Client: The target is a bacterial DUF4258 domain-containing protein: MDLEIYQKLCSKSKILWTQHCLQRMQERDISRADVKNGIATGEIIEDYPEDYPNPSCLIFGYNVNGQILHIVAGCDNINIYIITAYYPDTKKFEDDLKTRRKR

The starting antibody Fv, numbered sequentially along each chain, is: VH: EVQLVESGGGLVKPGGSLRLSCAASGFNIRYKYMHWVRQTPEKRLEWVATIEKIIDDTYFPDSVKGRFTISRDNAKNSLYLQMNSLRAEDTAVYYCARDGFWDGWNYVLAADVWGQGTTVTVSS VL: DIVMTQTPLSLSVTPGQPASISCKSSQRLLDDNGFTYLNWYLQKPGQSPQLLIYYVSKRFSGVPDRFSGSGSGTDFTLKISRVEAEDVGVYYCMQDFRFPLTFGGGTKVEIK

Here is the predicted structure of the unmutated complex.
């Protein structure tokens, strides 16, 4: 997946939010601005090419306060749709918070 | 053919544990929200657990939070419900269900495929 | 928690006659994208639940057009224009809007 498409659509505010996603973001103290900044500052660290209806990816980026943020998002070339967002920890990722632990 | 098959139900005493399994076929469990929903003897439907697609985030109602855990094994294409500290009120038929489908225009959040269910009886 | 209230608890219907089931939610189920997350399920005797209607009024694939859903705000209705013997079972409304996910109490439909 091409990160430049995500960043282009994000700069145009072409983002779809589900209510489930917004509820989880609120519970996690993640704002829409945090997600936008995470995409703008981010890099793709995992691809999910089999996701349906559109391929999705895991984006590593930073919230507006510089904290590391993970964003799972897909794209249909018209909009980004946010599947979820969370603050990663070392239970599932290595200390760089980019490399998924094998175990 | 899309199919979900539950197993692992049985009779257990209060305070006991059971592990339910749900084998999925015809789709990749990684890319769907998956639920456990139970049906009480009074025929009420109660949601008991969800696991997010792609990531392992989980959700539970207060009635089971801390006692139940939900997990999946993407390699085996299977969903699990670990039930601990079981109570009489947990007696039910337990269904696994898949949530999310494309209707040609939208990605719809609705549980479209259900298994046949497995019965859990918690009794002295 | 969003409470889903169904009425009536049961219906006894002459074959070929209409049936109507009401579901009321304790709050609106509308997201920022304009979708309302109200679903209808049928559980036939001895079977698991099956999806009939999603987004208030959209029929799931394979569902006969005698089933229709409507509603707005917090008030929703499932109608069966001509009840057939195969429509016997318990009907549930359900919100898939926010956790905890919740179901209505069910409406049993029987043929008299």
């Amino acid at each position: 997946m091409d990160l430049e498409i995500y960043q282009k659509l994000c700069s145009k505010s072409k983002i779809l939010w589900t209510q489930h996603c917004l509820q989880r973001m609120q519970e996690r103290d993640i704002s829409r601005a945090d997600v936008k900044n995470g995409i703008a500052t981010g890099e793709i660290i995992e691809d999910y090419p089999e996701d349906y209806p559109n391929p999705s990816c895991l984006i590593f980026g930073y919230n507006v306060n510089g904290q590391i943020l993970h964003i799972v998002a897909g794209c249909d070339n018209i909009n980004i749709y946010i599947i979820t967002a969370y603050y990663p920890d070392t239970k599932k990722f290595e200390d760089d918070l980019k490399t998924r632990r094998k175990r | 053919e899309v199919q979900l098959v539950e197993s692992g139900g049985g009779l257990v005493k209060p305070g006991g544990s059971l592990r339910l399994s749900c084998a999925a076929s015809g789709f990749n469990i990684r890319y769907k929200y998956m639920h456990w929903v139970r049906q009480t003897p009074e025929k009420r439907l109660e949601w008991v657990a969800t696991i997010e697609k792609i990531i392992d985030d989980t959700y539970f109602p207060d009635s089971v939070k801390g006692r139940f855990t939900i997990s999946r094994d993407n390699a085996k294409n299977s969903l699990y419900l670990q039930m601990n500290s079981l109570r009489a009120e947990d007696t039910a038929v337990y269904y696994c269900a898949r949530d999310g489908f494309w209707d040609g225009w939208n990605y719809v959040l609705a549980a479209d495929v259900w298994g046949q269910g497995t019965t859990v009886t918690v009794s002295s | 928690d969003i409470v889903m209230t169904q009425t009536p608890l049961s219906l006894s219907v002459t074959p070929g006659q209409p049936a109507s089931i009401s579901c009321k939610s304790s709050q609106r189920l509308l997201d920022d994208n304009g979708f309302t997350y109200l679903n209808w399920y049928l559980q036939k005797p001895g079977q698991s639940p099956q999806l009939l209607i999603y987004y208030v009024s959209k029929r799931f694939s394979g569902v006969p057009d005698r089933f229709s859903g409507s509603g707005s705000g917090t008030d929703f209705t499932l109608k069966i224009s001509r009840v057939e013997a195969e429509d016997v079972g318990v009907y549930y409304c359900m919100q898939d809007f926010r956790f905890p996910l919740t179901f209505g109490g069910g409406t049993k439909v029987e043929i008299k």

Consultant: Every structure and outcome here is a computed prediction, not a measurement.

Client: The first mutant has glycine in place of H:Asp99 in the heavy chain and glutamate in place of L:Asp32 in the light. What happens?

Consultant: H:Asp99 has no stable target contact, while L:Asp32 forms a salt bridge with target Arg32. The pair is predicted to strengthen binding greatly, and this mutant becomes the parent. Glutamate keeps the bridge. Elsewhere, H:Lys53 gains a hydrogen bond to the target's Tyr52 backbone, H:Tyr107 meets target Tyr81 and L:Asp31 meets target Gln19, though L:Arg98 leaves target Gln23. The loops may settle better, but neither mutation can be credited alone.

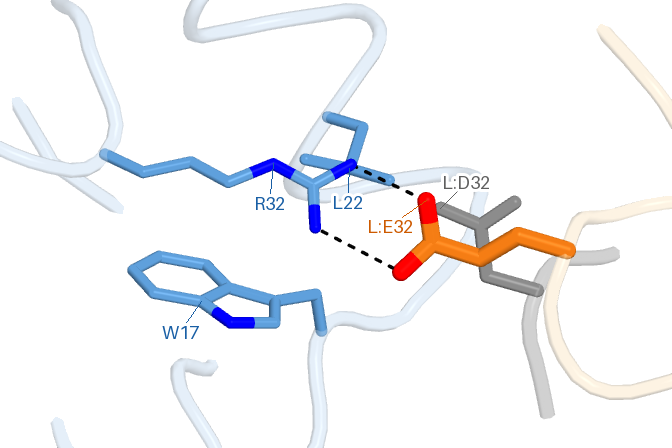
Glutamate in place of L:Asp32 near target Trp17, Leu22 and Arg32, with the old side chain gray, the new orange and target residues blue. Dashes in these pictures mark polar contacts in a single prediction; the text follows the consensus of the predictions, so the two can differ.

Client: What about tyrosine in place of H:Ile55 and serine in place of L:Asp31?

Consultant: The isoleucine rests against target Thr84 and Tyr86, the aspartate against target Gln19. These mutations are expected to hurt badly. No reliable bound arrangement emerges, so crowding by the tyrosine is only a guess.

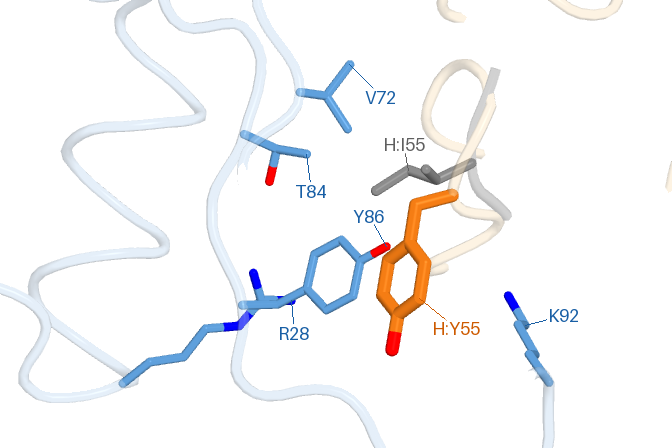
Tyrosine in place of H:Ile55, near target Thr84, Tyr86 and Lys92.

Client: And glutamine in place of H:Asp56, with threonine in place of L:Phe99?

Consultant: The originals only graze target Lys92 and Gln23, respectively. Predicted binding weakens sharply, and the complex cannot be modelled with confidence. Such light contacts do not explain the loss.

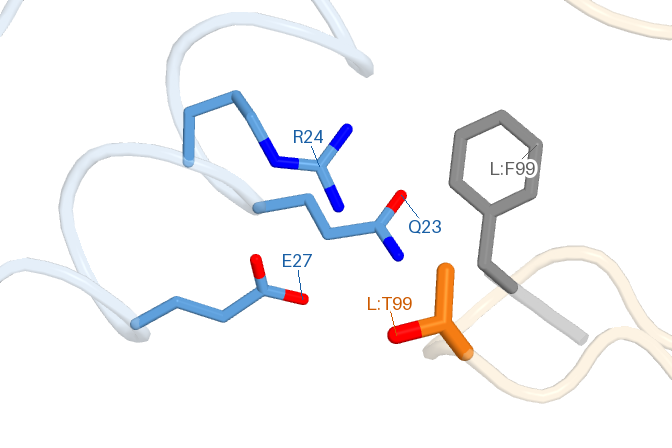
Threonine in place of L:Phe99, near target Gln23, Arg24 and Glu27.

Client: How about arginine in place of H:Ile54 and tyrosine in place of L:Phe99?

Consultant: H:Ile54 lies against target Tyr48, and L:Phe99 brushes target Gln23. The combination is expected to hurt severely. The antibody's placement becomes uncertain; a long, charged arginine may suit isoleucine's hydrophobic contact poorly, though the tyrosine could also matter.

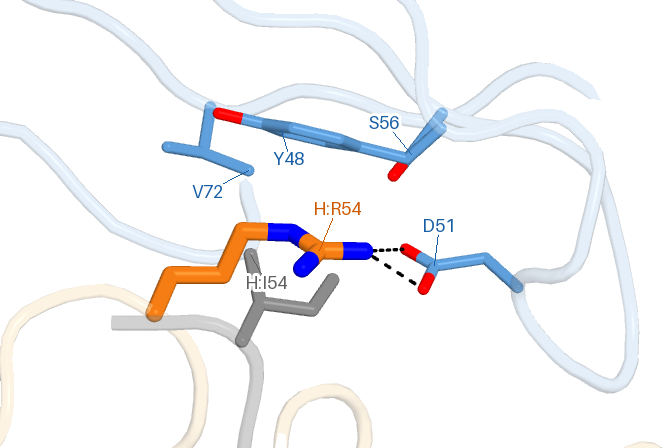
Arginine in place of H:Ile54, near target Tyr48, Asp51 and Val72.

Client: Arginine in place of H:Asn28, and lysine in place of L:Asp96?

Consultant: The asparagine just reaches target Glu50, and the aspartate has no lasting contact in this parent. The mutations are predicted to weaken binding greatly. Both add positive charge, but without a trustworthy structure the cause remains open.

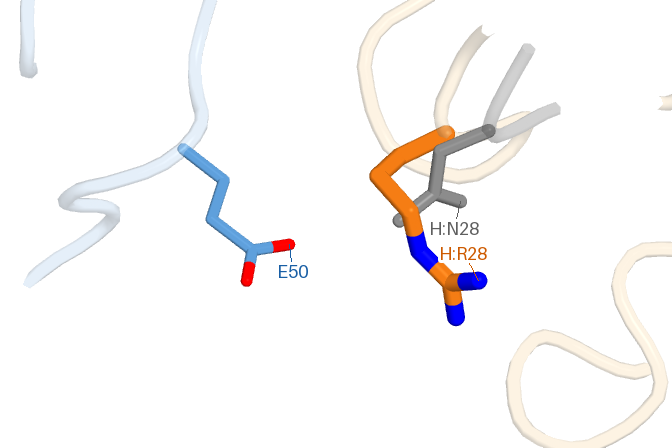
Arginine in place of H:Asn28, near target Glu50.

Client: What does valine in place of H:Phe101 do?

Consultant: The phenylalanine has no consistent hold on the target. This mutation is expected to help and joins the parent. Valine makes no stable contact either, so the benefit may be indirect, perhaps through the shape of the third heavy-chain loop.

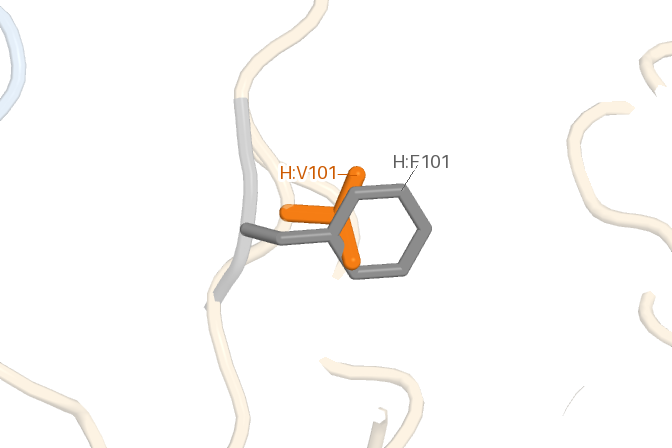
Valine in place of H:Phe101, with no target residue close enough to show.

Client: And aspartate in place of H:Lys53, with valine in place of H:Asp103?

Consultant: The lysine forms a salt bridge with the target's Asp51, bonds to its Tyr52 backbone and leans on its Ile83; H:Asp103 has no regular partner. A large weakening of binding is predicted. H:Asp53 puts negative charge beside target Asp51, and H:Tyr31 loses contact with that residue. Repulsion is a likely contributor, despite new contacts from H:Trp105 to target Trp17 and Thr18.

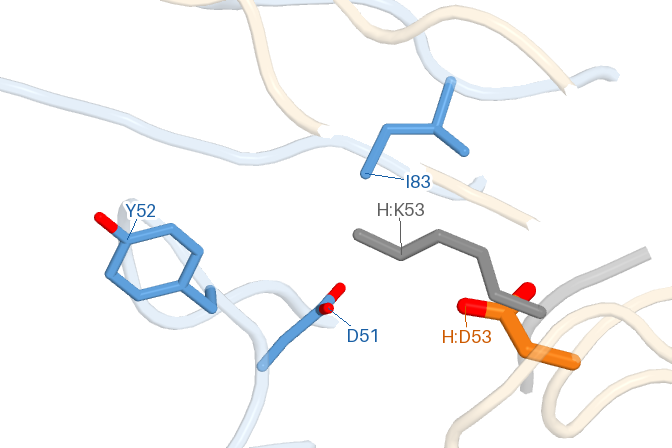
Aspartate in place of H:Lys53, near target Asp51, Tyr52 and Ile83.

Client: What about lysine in place of H:Tyr31?

Consultant: The tyrosine lies across target Glu50 and Asp51. Replacing it is expected to hurt. Lysine bonds to the target's Glu50 backbone and touches its Glu50 and Tyr52, but misses Asp51, while H:Ile55 loses target Tyr86. This acidic patch seems to prefer a broad ring to an opposite charge here.

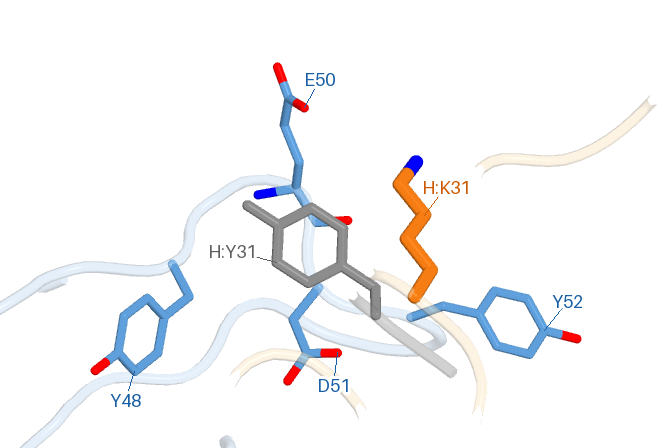
Lysine in place of H:Tyr31, near target Glu50, Asp51 and Tyr52.

Client: Tyrosine in place of H:Trp102, together with glycine in place of H:Tyr107?

Consultant: Both original rings contact target Pro53 and Tyr81. The tryptophan also touches target Tyr52, whose backbone hydrogen-bonds to H:Tyr107. The pair is predicted to strengthen binding and is carried forward. H:Tyr102 retains target Tyr52 and Pro53, the glycine makes no stable contact, and H:Trp105 settles against target Thr18 and Tyr81. Removing bulk may give that tryptophan room.

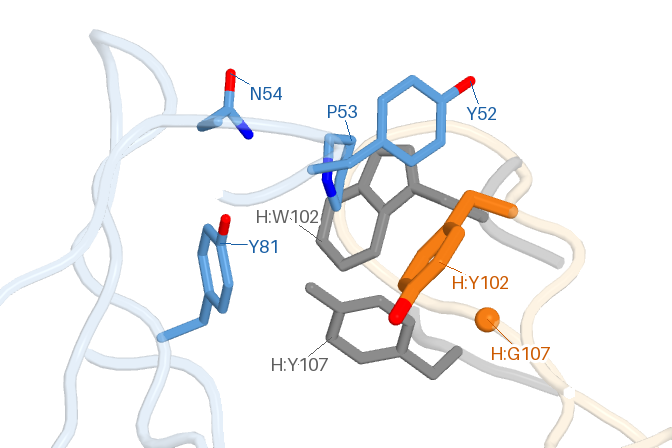
Tyrosine in place of H:Trp102 and glycine in place of H:Tyr107, near target Tyr52, Pro53 and Tyr81.

Client: How does asparagine in place of L:Arg98 fare?

Consultant: In this parent, the arginine rests on target Gln23. Predicted binding is essentially unchanged, so the parent stays. Asparagine keeps that contact and hydrogen-bonds to target Gln19, while L:Phe97 loses its backbone bond there, plausibly an even trade.

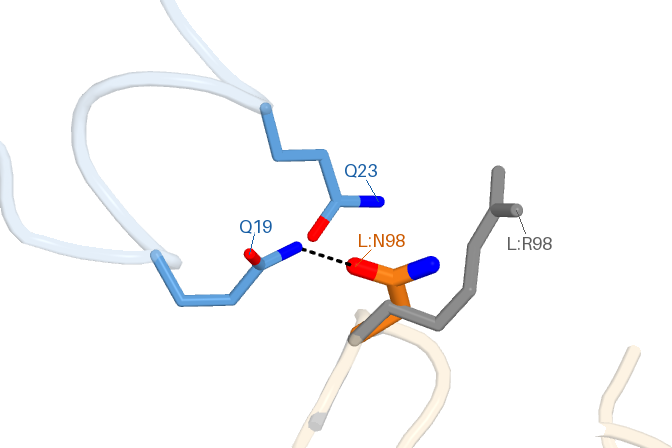
Asparagine in place of L:Arg98, near target Gln19 and Gln23.

Client: And serine in place of H:Thr58?

Consultant: The threonine only skims target Arg24. The mutation is expected neither to help nor to hurt, and is not kept. Serine has no persistent contact, but there was probably little to lose.

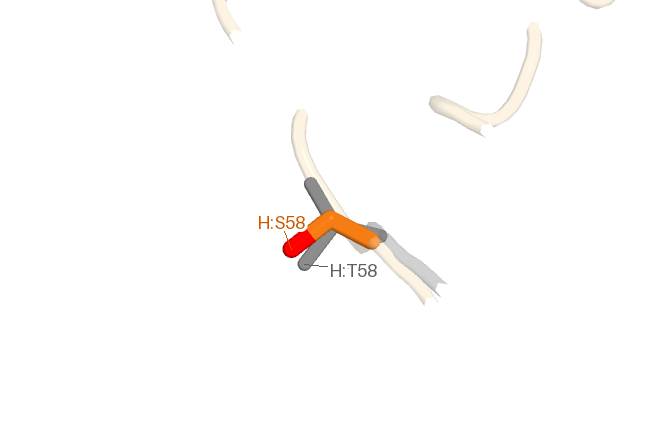
Serine in place of H:Thr58, with no target residue near enough to draw.

Client: What about glycine in place of H:Tyr31 and glutamine in place of L:Asp31?

Consultant: The tyrosine covers target Glu50 and Asp51, and the aspartate meets target Gln19. The mutations are predicted to weaken binding sharply. Glutamine keeps its contact, but glycine scarcely reaches the acidic patch. H:Arg30 shifts from target Tyr48 to Glu50, and H:Asp56 loses its bridge to target Lys92. The missing ring probably matters, as the lysine mutant suggests.

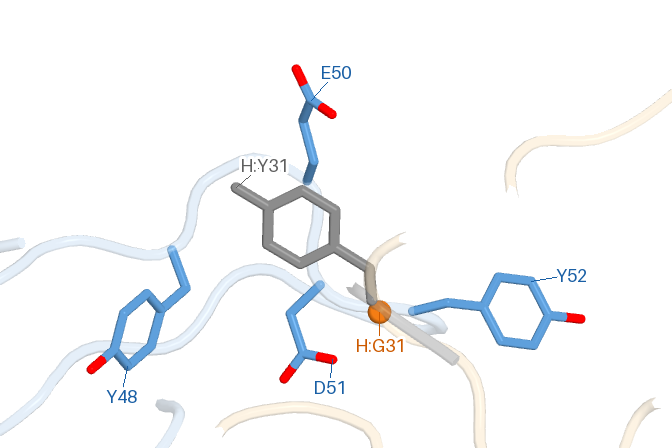
Glycine in place of H:Tyr31, near target Glu50, Asp51 and Tyr52.

Client: Serine in place of H:Glu52, with methionine in place of H:Lys53?

Consultant: The glutamate grazes target Ile83 and Thr84; the lysine engages target Asp51, Tyr52 and Ile83. This pair is expected to hurt greatly. Serine loses touch, and methionine lies against target Asp51 and Ile83 without the salt bridge or backbone bond. Alongside the aspartate mutant, this suggests lysine's charged tip matters, though neither isolates it.

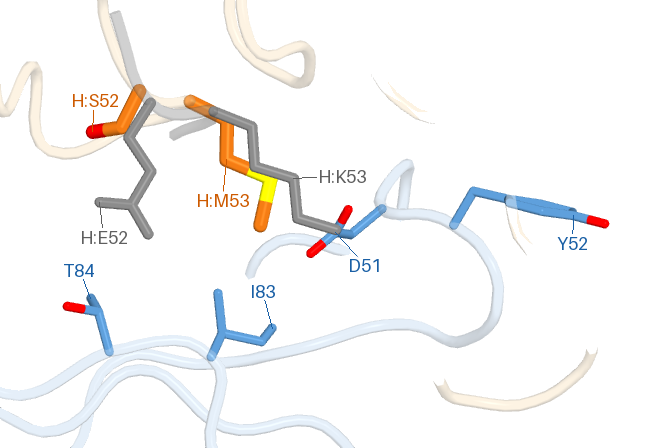
Serine in place of H:Glu52 and methionine in place of H:Lys53, near target Asp51, Tyr52, Ile83 and Thr84.

Client: And valine in place of H:Trp105, with glutamine in place of L:Phe99?

Consultant: The tryptophan spans target Leu16, Thr18 and Tyr81, and the phenylalanine's backbone bonds to target Gln23. Predicted binding weakens a great deal. Valine loses target Thr18. Glutamine keeps the backbone bond and adds a hydrogen bond to target Arg24, but light-chain contacts with target Gln19 loosen. Losing either aromatic side chain could be responsible.

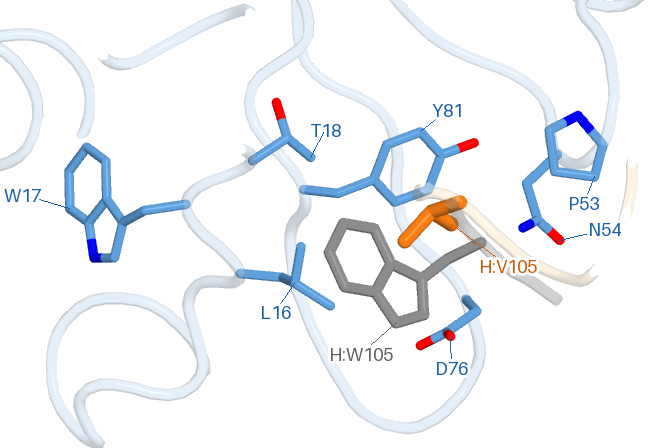
Valine in place of H:Trp105, near target Leu16, Thr18 and Tyr81.

Client: What if lysine in place of H:Tyr31 comes with tyrosine in place of H:Leu109?

Consultant: H:Tyr31 sits on target Glu50 and Asp51, and the leucine on target His20. The combination is expected to hurt. The new tyrosine keeps His20 and lysine forms a salt bridge with Glu50, but leaves Asp51, while H:Lys53 loses target Ile83. Even a charge pair apparently cannot replace the ring.

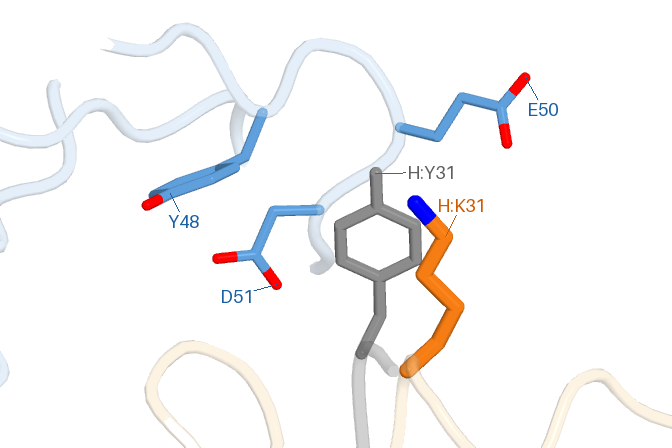
Lysine in place of H:Tyr31, near target Tyr48, Glu50 and Asp51.

Client: How about glycine in place of H:Asp57 and threonine in place of L:Asp96?

Consultant: H:Asp57 forms a salt bridge with target Arg28, and the L:Asp96 backbone now bonds to target His20. Binding is predicted to stay about level, and the parent is retained. Threonine preserves the backbone bond, while glycine only brushes target Arg24 and Arg28. The bridge may be dispensable, or offset by L:Phe99 settling against target Gln23.

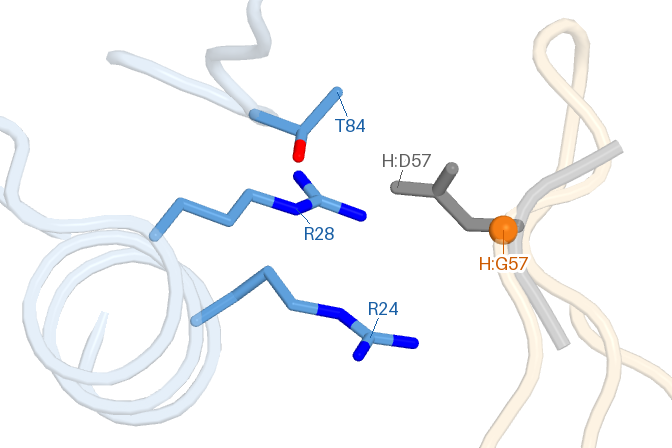
Glycine in place of H:Asp57, near target Arg24, Arg28 and Thr84.

Client: Which design is best overall?

Consultant: The one carrying H:Gly99, H:Val101, H:Tyr102, H:Gly107 and L:Glu32. Its interface is confidently modelled, and it is predicted to bind far better than the start: VH: EVQLVESGGGLVKPGGSLRLSCAASGFNIRYKYMHWVRQTPEKRLEWVATIEKIIDDTYFPDSVKGRFTISRDNAKNSLYLQMNSLRAEDTAVYYCARGGVYDGWNGVLAADVWGQGTTVTVSS VL: DIVMTQTPLSLSVTPGQPASISCKSSQRLLDENGFTYLNWYLQKPGQSPQLLIYYVSKRFSGVPDRFSGSGSGTDFTLKISRVEAEDVGVYYCMQDFRFPLTFGGGTKVEIK

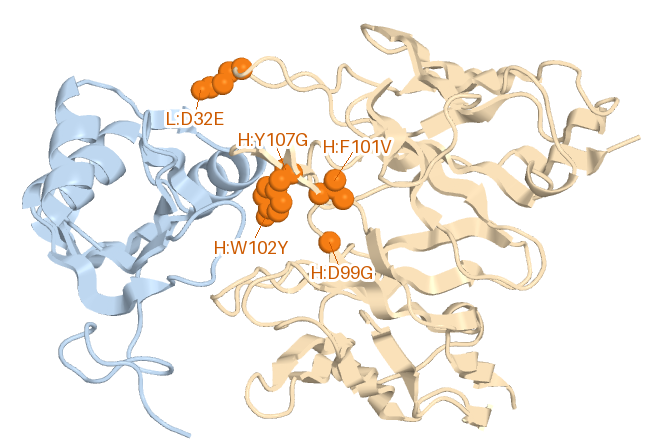
The whole final complex, target pale blue and binder pale orange, with side chains that differ from the start as orange spheres.

Client: What does this target want from a binder?

Consultant: Around the target's Glu50 to Pro53 loop, the predictions favor a ring at H:Tyr31, a positive charge at H:Lys53 and an aromatic at H:Tyr102. They favor hydrophobic H:Ile54 and H:Ile55 against target Tyr48, Thr84 and Tyr86, and a broad H:Trp105 over target Leu16, Thr18 and Tyr81, with smaller residues at H:Gly99, H:Val101 and H:Gly107.

In the light chain, the favored design pairs acidic L:Glu32 with target Arg32, while backbone bonds from L:Asp96, L:Phe97 and L:Phe99 hold the target helix at Gln19, His20 and Gln23.

The predictions argue against removing the H:Tyr31 ring, neutralizing or reversing H:Lys53, putting bulk or charge at the two isoleucines, shrinking H:Trp105 or replacing L:Phe99. Only the H:Tyr31 warning is backed by a single mutation; the others come from pairs and are less certain.